Student: Which surface of the target does this binder cover?

Tutor: The target is a bacterial ferredoxin. The binder covers a patch of loops bearing proline, cysteine and other nonpolar side chains, bordered by helices that carry negatively charged glutamates.

Student: Here is the target sequence: MTYIVTEYCEKCKYTDCVEVCPVEAFHEGPEMLYINPETCIDCNACVEECPVEAIYADVDVPEKWEHYTQLNADKCDEYPVIIESKDPLPTARTLEEIQSSGV

And here is the starting design, a 92-residue minibinder: SKPRRRAIALEIKRMFLEIMAAIENGDDPKYIYRLIFDILEYLKEKGKYDKKAVYYARAHIEHILEKLKEKGMYDEEKAREVRRRLREFDNQ

Predicted starting complex, target first:
């Protein structure tokens, strides 16, 4: 089991989740964060910290986002670890903005 | 609740990192197990009715116990007591 970052993180990159991660599992891509499944200890602490609800346990992820499981695993190795929060991307939207724009 | 749960998560992380550093330094396993029991006591005081806080702590503690086993610092009797105390939170 692991946790995964999904679509709502794309172009937002809120990093509130990074602060509570005990094991440096988060990697910073240009458009979103990724969780390294080999590092993650399955503690759930990051889920509530995301302002746009982008983070799920892999066993709980909606069907439309199941491909993010492999994406997190593949992409985390391409990008550096992030251990301190920073400002979101200038393109960041709130959860309300994302949901009202439809998918 | 959300701000309170964040504070609990950050404190558990702090204790976890202290324990992981002690393991890496090869500190006395008796001291390390005392630090693990401190997490359980903290959880009893601050997270006693917060099932997510219990879940956070369990994941951290199980990782610590696995690391102790990898380092040859595992004590079966103490680990059994740690897990017994964790299960008591499931009956809350």
């Amino acid at each position: 089991m692991t946790y995964i970052v999904t679509e709502y993180c794309e172009k937002c990159k809120y990093t509130d989740c990074v602060e509570v991660c005990p094991v440096e599992a988060f990697h910073e891509g240009p458009e979103m964060l990724y969780i390294n499944p080999e590092t993650c200890i399955d503690c759930n602490a990051c889920v509530e910290e995301c302002p746009v609800e982008a983070i799920y346990a892999d066993v709980d992820v909606p069907e439309k986002w199941e491909h993010y499981t492999q994406l997190n695993a593949d992409k985390c190795d391409e990008y550096p670890v992030i251990i301190e929060s920073k400002d979101p991307l200038p393109t960041a939207r709130t959860l309300e903005e994302i949901q009202s724009s439809g998918v | 609740s959300k701000p309170r749960r964040r504070a609990i998560a950050l404190e558990i992380k702090r204790m976890f990192l202290e324990i992981m550093a002690a393991i890496e330094n090869g500190d006395d396993p008796k001291y390390i197990y005392r630090l693990i029991f401190d997490i359980l006591e903290y959880l009893k005081e601050k997270g006693k009715y917060d099932k997510k806080a219990v879940y956070y702590a369990r994941a951290h503690i199980e990782h610590i116990l696995e690391k102790l086993k990898e380092k040859g610092m595992y004590d079966e009797e103490k680990a059994r007591e740690v897990r017994r105390r964790l299960r008591e939170f499931d009956n809350q």

How should I read the results?

Tutor: All structures and outcomes here are computed predictions, plausible but unconfirmed by measurement. The binder meets the target with helices 1 and 3, and each mutant is made from, and compared with, the best design so far.

Student: On binder helix 3, Tyr55 hydrogen-bonds to the backbone of target Asp42 and rests against Cys43 and Asn44. What does Tyr55 to His do?

Tutor: It is predicted to be neutral, so tyrosine stays. Histidine keeps the hydrogen bond and the Cys43 contact, suggesting that the lost Asn44 contact matters little.

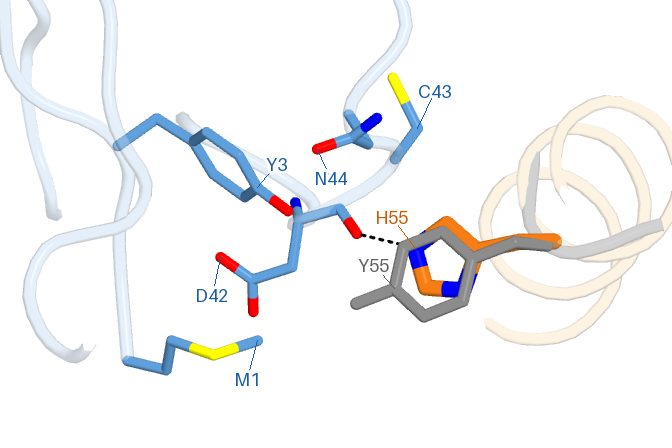
Binder Tyr55 to His, with the old side chain gray, the new one orange, and target residues including Asp42, Cys43 and Asn44 blue. Each close-up shows one of several predicted models, with close polar atoms joined by dashes; some don't hold up in repeat predictions, and the text doesn't count them.

Student: On binder helix 1, Arg6 forms a salt bridge with target Glu49. How does Arg6 to Asn fare?

Tutor: It ranks worse and is dropped. The short, uncharged asparagine only grazes Glu49. Losing the charge pair is the likely cost, although contacts also shift elsewhere.

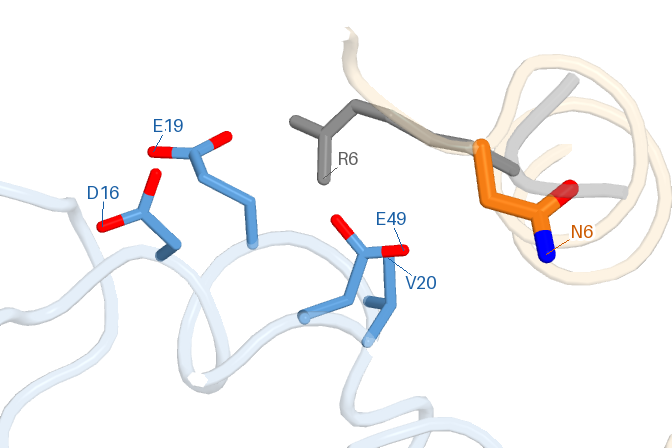
Binder Arg6 to Asn, near target Asp16, Glu19, Val20 and Glu49.

Student: Binder Arg5 forms a salt bridge with target Glu48. What about Arg5 to His?

Tutor: This mutant outperforms in silico and becomes the best design so far. Histidine hydrogen-bonds to Glu48, and binder Ser1 picks up target Glu48 and Glu49. Other interactions disappear, including binder Lys52's salt bridge, so the contacts offer no clear explanation.

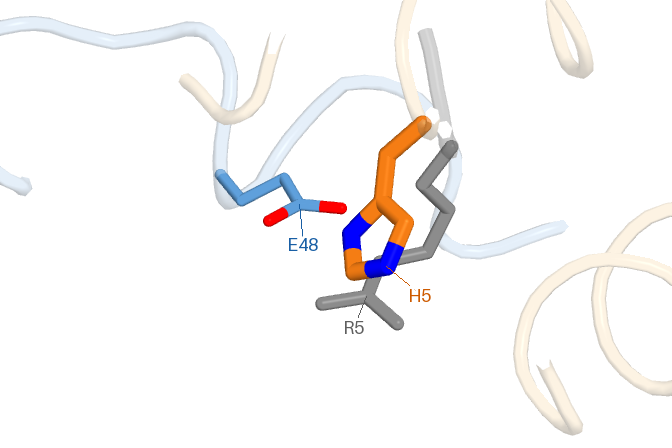
Binder Arg5 to His, beside target Glu48.

Student: Ala9, on binder helix 1, sits against target Val20. What happens with Ala9 to Arg?

Tutor: The predicted effect is strongly negative, and alanine stays. Arginine forms salt bridges with target Glu48 and Glu49, but the Val20 contact goes, as does a hydrogen bond from binder Tyr56 to Glu48. In this design, the long side chain may disturb more than it adds.

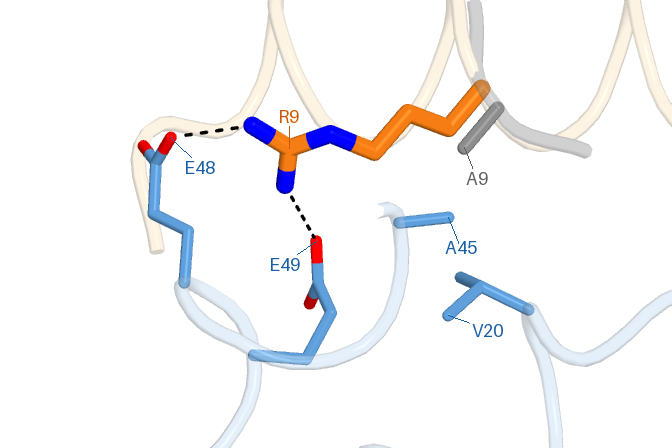
Binder Ala9 to Arg, among target Val20, Ala45, Glu48 and Glu49.

Student: His60, on binder helix 3, touches target Pro22, Ile41 and Cys43. How does His60 to Val compare?

Tutor: It is predicted to be beneficial and is carried forward. Valine touches only Pro22, while binder Lys52 regains its salt bridge and Tyr55 its backbone hydrogen bond. A compact nonpolar side chain may suit this greasy patch better than a polar ring, letting the helix settle.

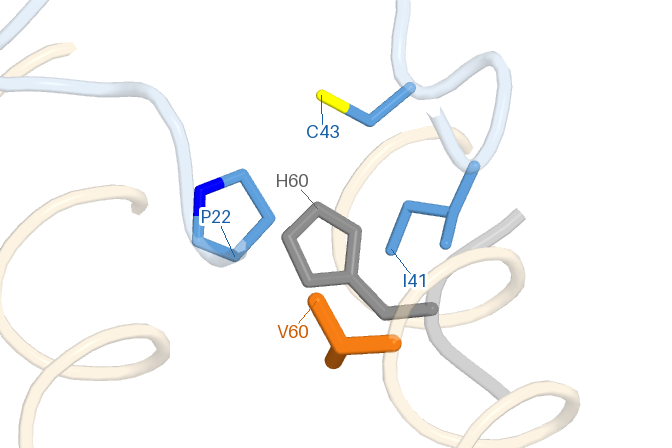
Binder His60 to Val, facing target Pro22, Ile41 and Cys43.

Student: With Val60 in place, binder Ala9 has no steady partner on the target. What does Ala9 to Arg do now?

Tutor: It ranks about the same and is not kept. Arginine again pairs with target Glu48 and Glu49. Perhaps it costs less because alanine now has no Val20 contact to give up, but in neither setting do the added salt bridges bring a gain.

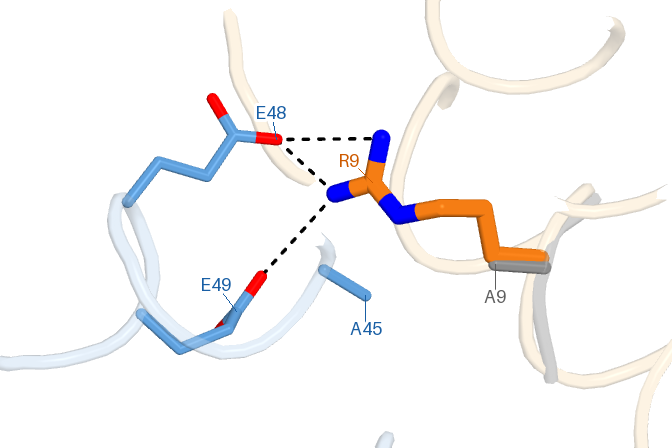
Binder Ala9 to Arg, near target Ala45, Glu48 and Glu49.

Student: Binder His5 hydrogen-bonds to target Glu48. And His5 to Lys?

Tutor: The two are level by the score, so histidine remains. Lysine makes no lasting target contact. Its general attraction to the acidic surface might offset the missing bond.

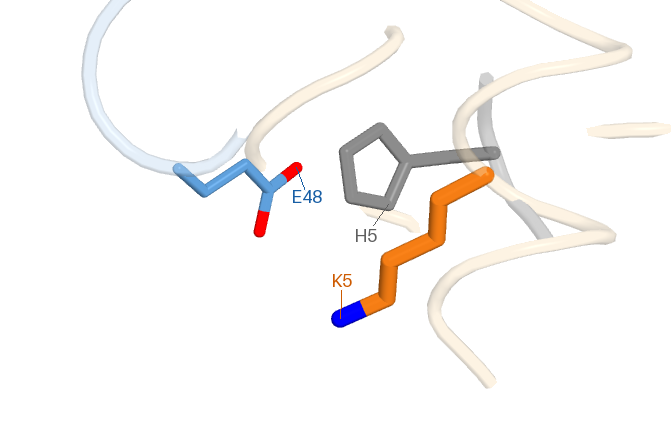
Binder His5 to Lys, beside target Glu48.

Student: Phe16, on binder helix 1, lies over target Pro22 and Val23. What comes of Phe16 to Ile?

Tutor: The predicted effect is neutral, and the swap is set aside. Isoleucine just brushes Pro22, while binder His63 now reaches Val23, possibly making up for the ring.

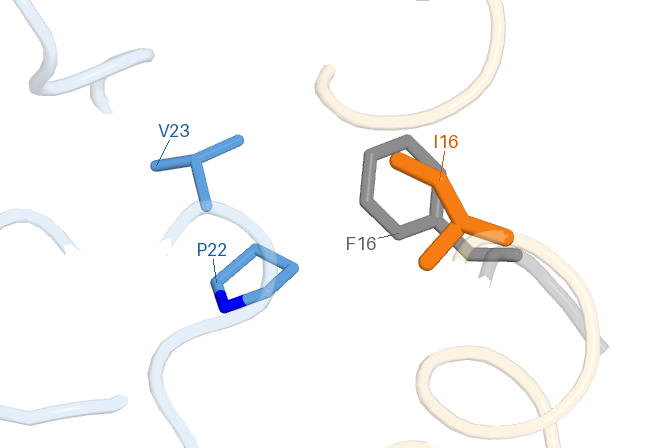
Binder Phe16 to Ile, by target Pro22 and Val23.

Student: Binder Lys2, at the start of helix 1, makes only glancing contact with target Glu49. What about Lys2 to Tyr?

Tutor: It performs comparably in silico, so lysine stays. Tyrosine finds no stable partner, though binder Arg6 gains contact with target Val20. There was probably little to lose here.

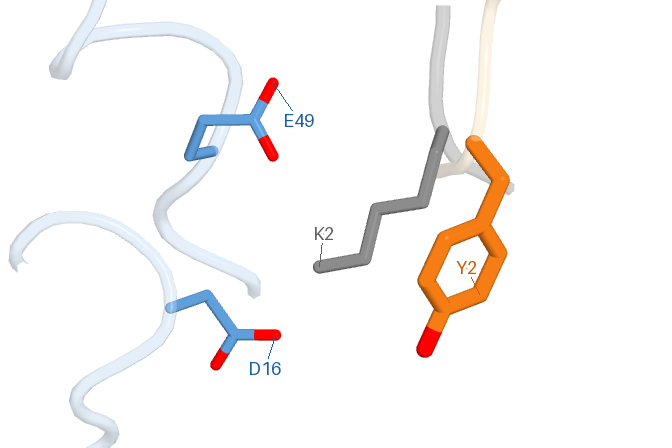
Binder Lys2 to Tyr, with target Asp16 and Glu49.

Student: His63, on binder helix 3, leans on target Ile41. How does His63 to Glu rank?

Tutor: About equally, and histidine is retained. Glutamate touches Ile41 too, so this spot seems to tolerate a negative charge.

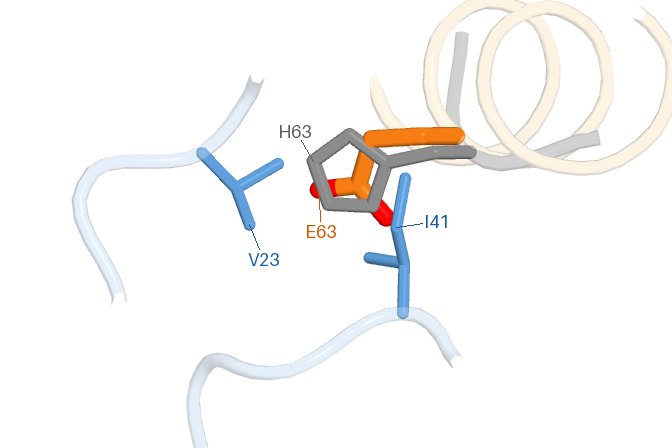
Binder His63 to Glu, near target Val23 and Ile41.

Student: Binder His5 still has its hydrogen bond to target Glu48. What does His5 to Arg do?

Tutor: It is superior by the score and becomes the best design so far. Arginine lies along Glu48 and restores the salt bridge, and binder Lys2 now touches that glutamate too. This undoes the earlier swap: histidine ranks higher alongside His60, and arginine alongside Val60. Position 60 may alter how the binder sits, and with it which side chain best meets Glu48.

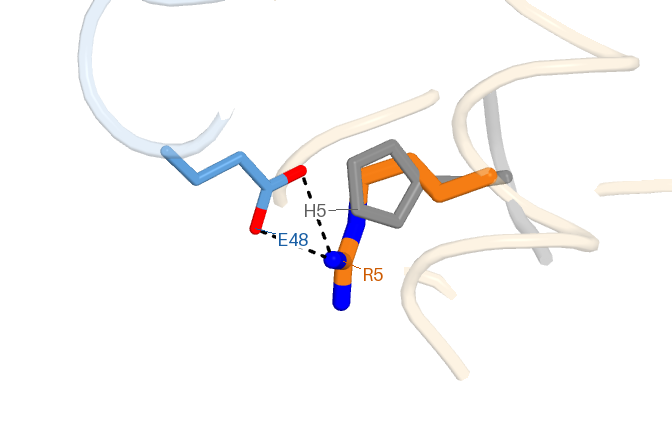
Binder His5 to Arg, beside target Glu48.

Student: Ala59, on binder helix 3, nestles against target Cys43. What happens with Ala59 to Asp?

Tutor: It is predicted to be strongly deleterious and is discarded. Aspartate still touches Cys43, so lost contact is not the explanation. More likely, a charged group is shut away from water against an already acidic target.

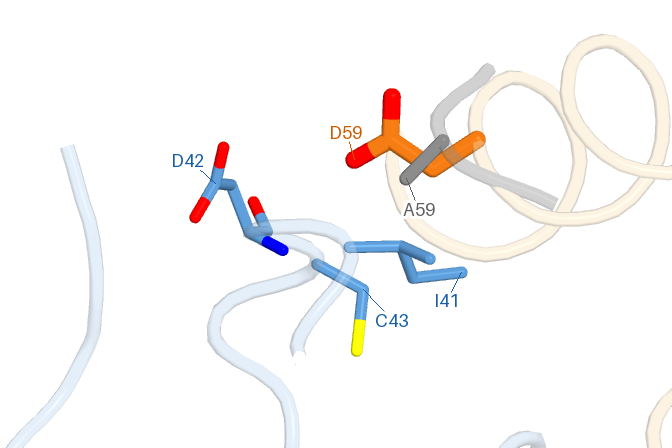
Binder Ala59 to Asp, facing target Ile41, Asp42 and Cys43.

Student: And binder Ala59 to Ser, at that same contact with target Cys43?

Tutor: That mutant is predicted to be neutral, leaving alanine in place. Serine keeps the contact. A small polar group apparently fits, which points to charge or extra bulk as aspartate's problem.

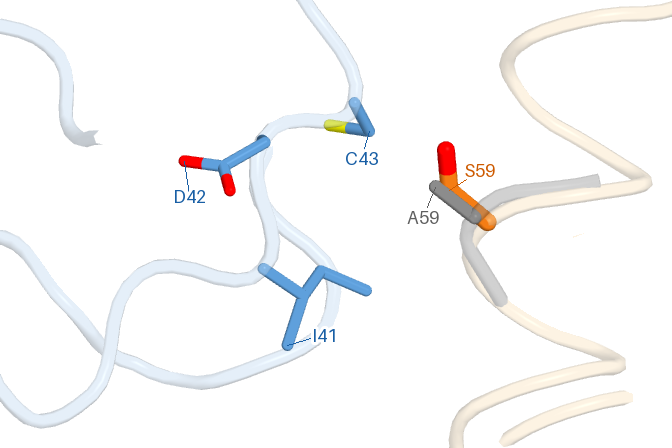
Binder Ala59 to Ser, facing target Ile41, Asp42 and Cys43.

Student: Tyr56, on binder helix 3, hydrogen-bonds to the backbone of target Val20 and covers Pro22, Cys43 and Ala45. What about Tyr56 to Phe?

Tutor: The ranking hardly moves, and tyrosine stays. Phenylalanine keeps the nonpolar contacts, while the hydrogen bond and binder Lys52's salt bridge vanish. The ring seems to matter more than its hydroxyl.

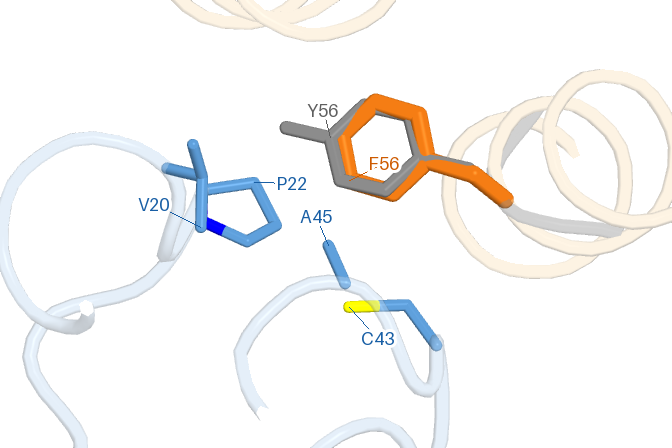
Binder Tyr56 to Phe, among target Val20, Pro22, Cys43 and Ala45.

Student: Binder Lys2 now rests on target Glu48. How does Lys2 to Arg fare?

Tutor: It roughly ties in silico and is not adopted. Arginine adds a salt bridge and a backbone hydrogen bond to Glu48. These may be worth little because binder Arg5 and Lys52 already pair with that glutamate.

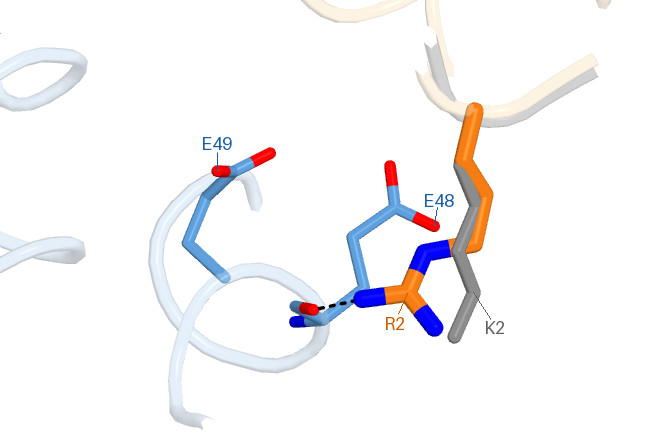
Binder Lys2 to Arg, near target Glu48 and Glu49.

Student: Binder Phe16 still covers target Pro22 and Val23. What does Phe16 to Ala do?

Tutor: Its predicted effect is neutral, so phenylalanine remains. Alanine loses steady touch with the target, but binder Ala59 reaches target Ile41 and binder His63 reaches target Val23. As with isoleucine, other residues may compensate.

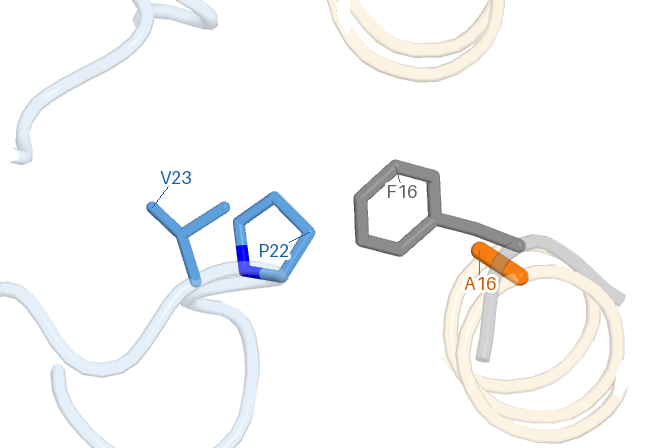
Binder Phe16 to Ala, by target Pro22 and Val23.

Student: Which design is best overall?

Tutor: The one with Val60 and the restored Arg5. It ranks far better than the start and has a confidently predicted interface, yet its only net change is His60 to Val.

Its sequence is: SKPRRRAIALEIKRMFLEIMAAIENGDDPKYIYRLIFDILEYLKEKGKYDKKAVYYARAVIEHILEKLKEKGMYDEEKAREVRRRLREFDNQ

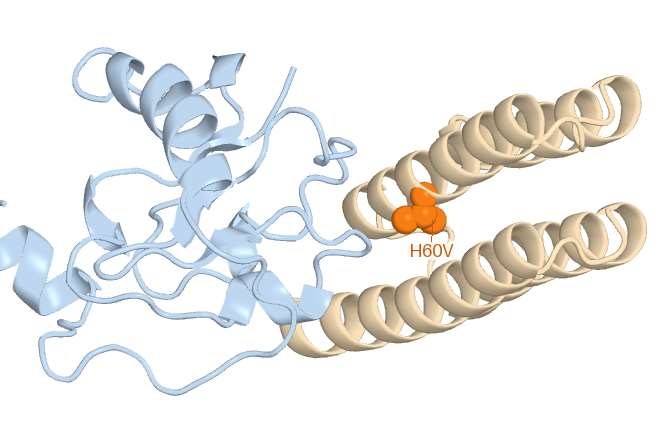
The final complex, with the target pale blue, the binder pale orange, and the side chain from His60 to Val as orange spheres.

Student: So what does this target want from a binder?

Tutor: The predictions favor nonpolar cover over its loops and positive charge beside its glutamates. On binder helix 3, that means compact valine at 60 against target Pro22, a small uncharged residue at 59 against target Cys43, and an aromatic ring at 56. Tyrosine or histidine at 55 can reach the backbone of target Asp42.

On helix 1, they favor arginine at 6 for target Glu49 and, given Val60, arginine at 5 for target Glu48. Binder Leu10 touches target Val20, and binder Lys13 bonds to the backbone of target Glu19 and Cys21, though no swap tests either. Binder positions 2, 16 and 63 tolerate the swaps tried.

The predictions argue against aspartate at 59, asparagine at 6, and adding salt bridges for their own sake: arginine at 2 brings no gain, and arginine at 9 is neutral or much worse, depending on the design around it.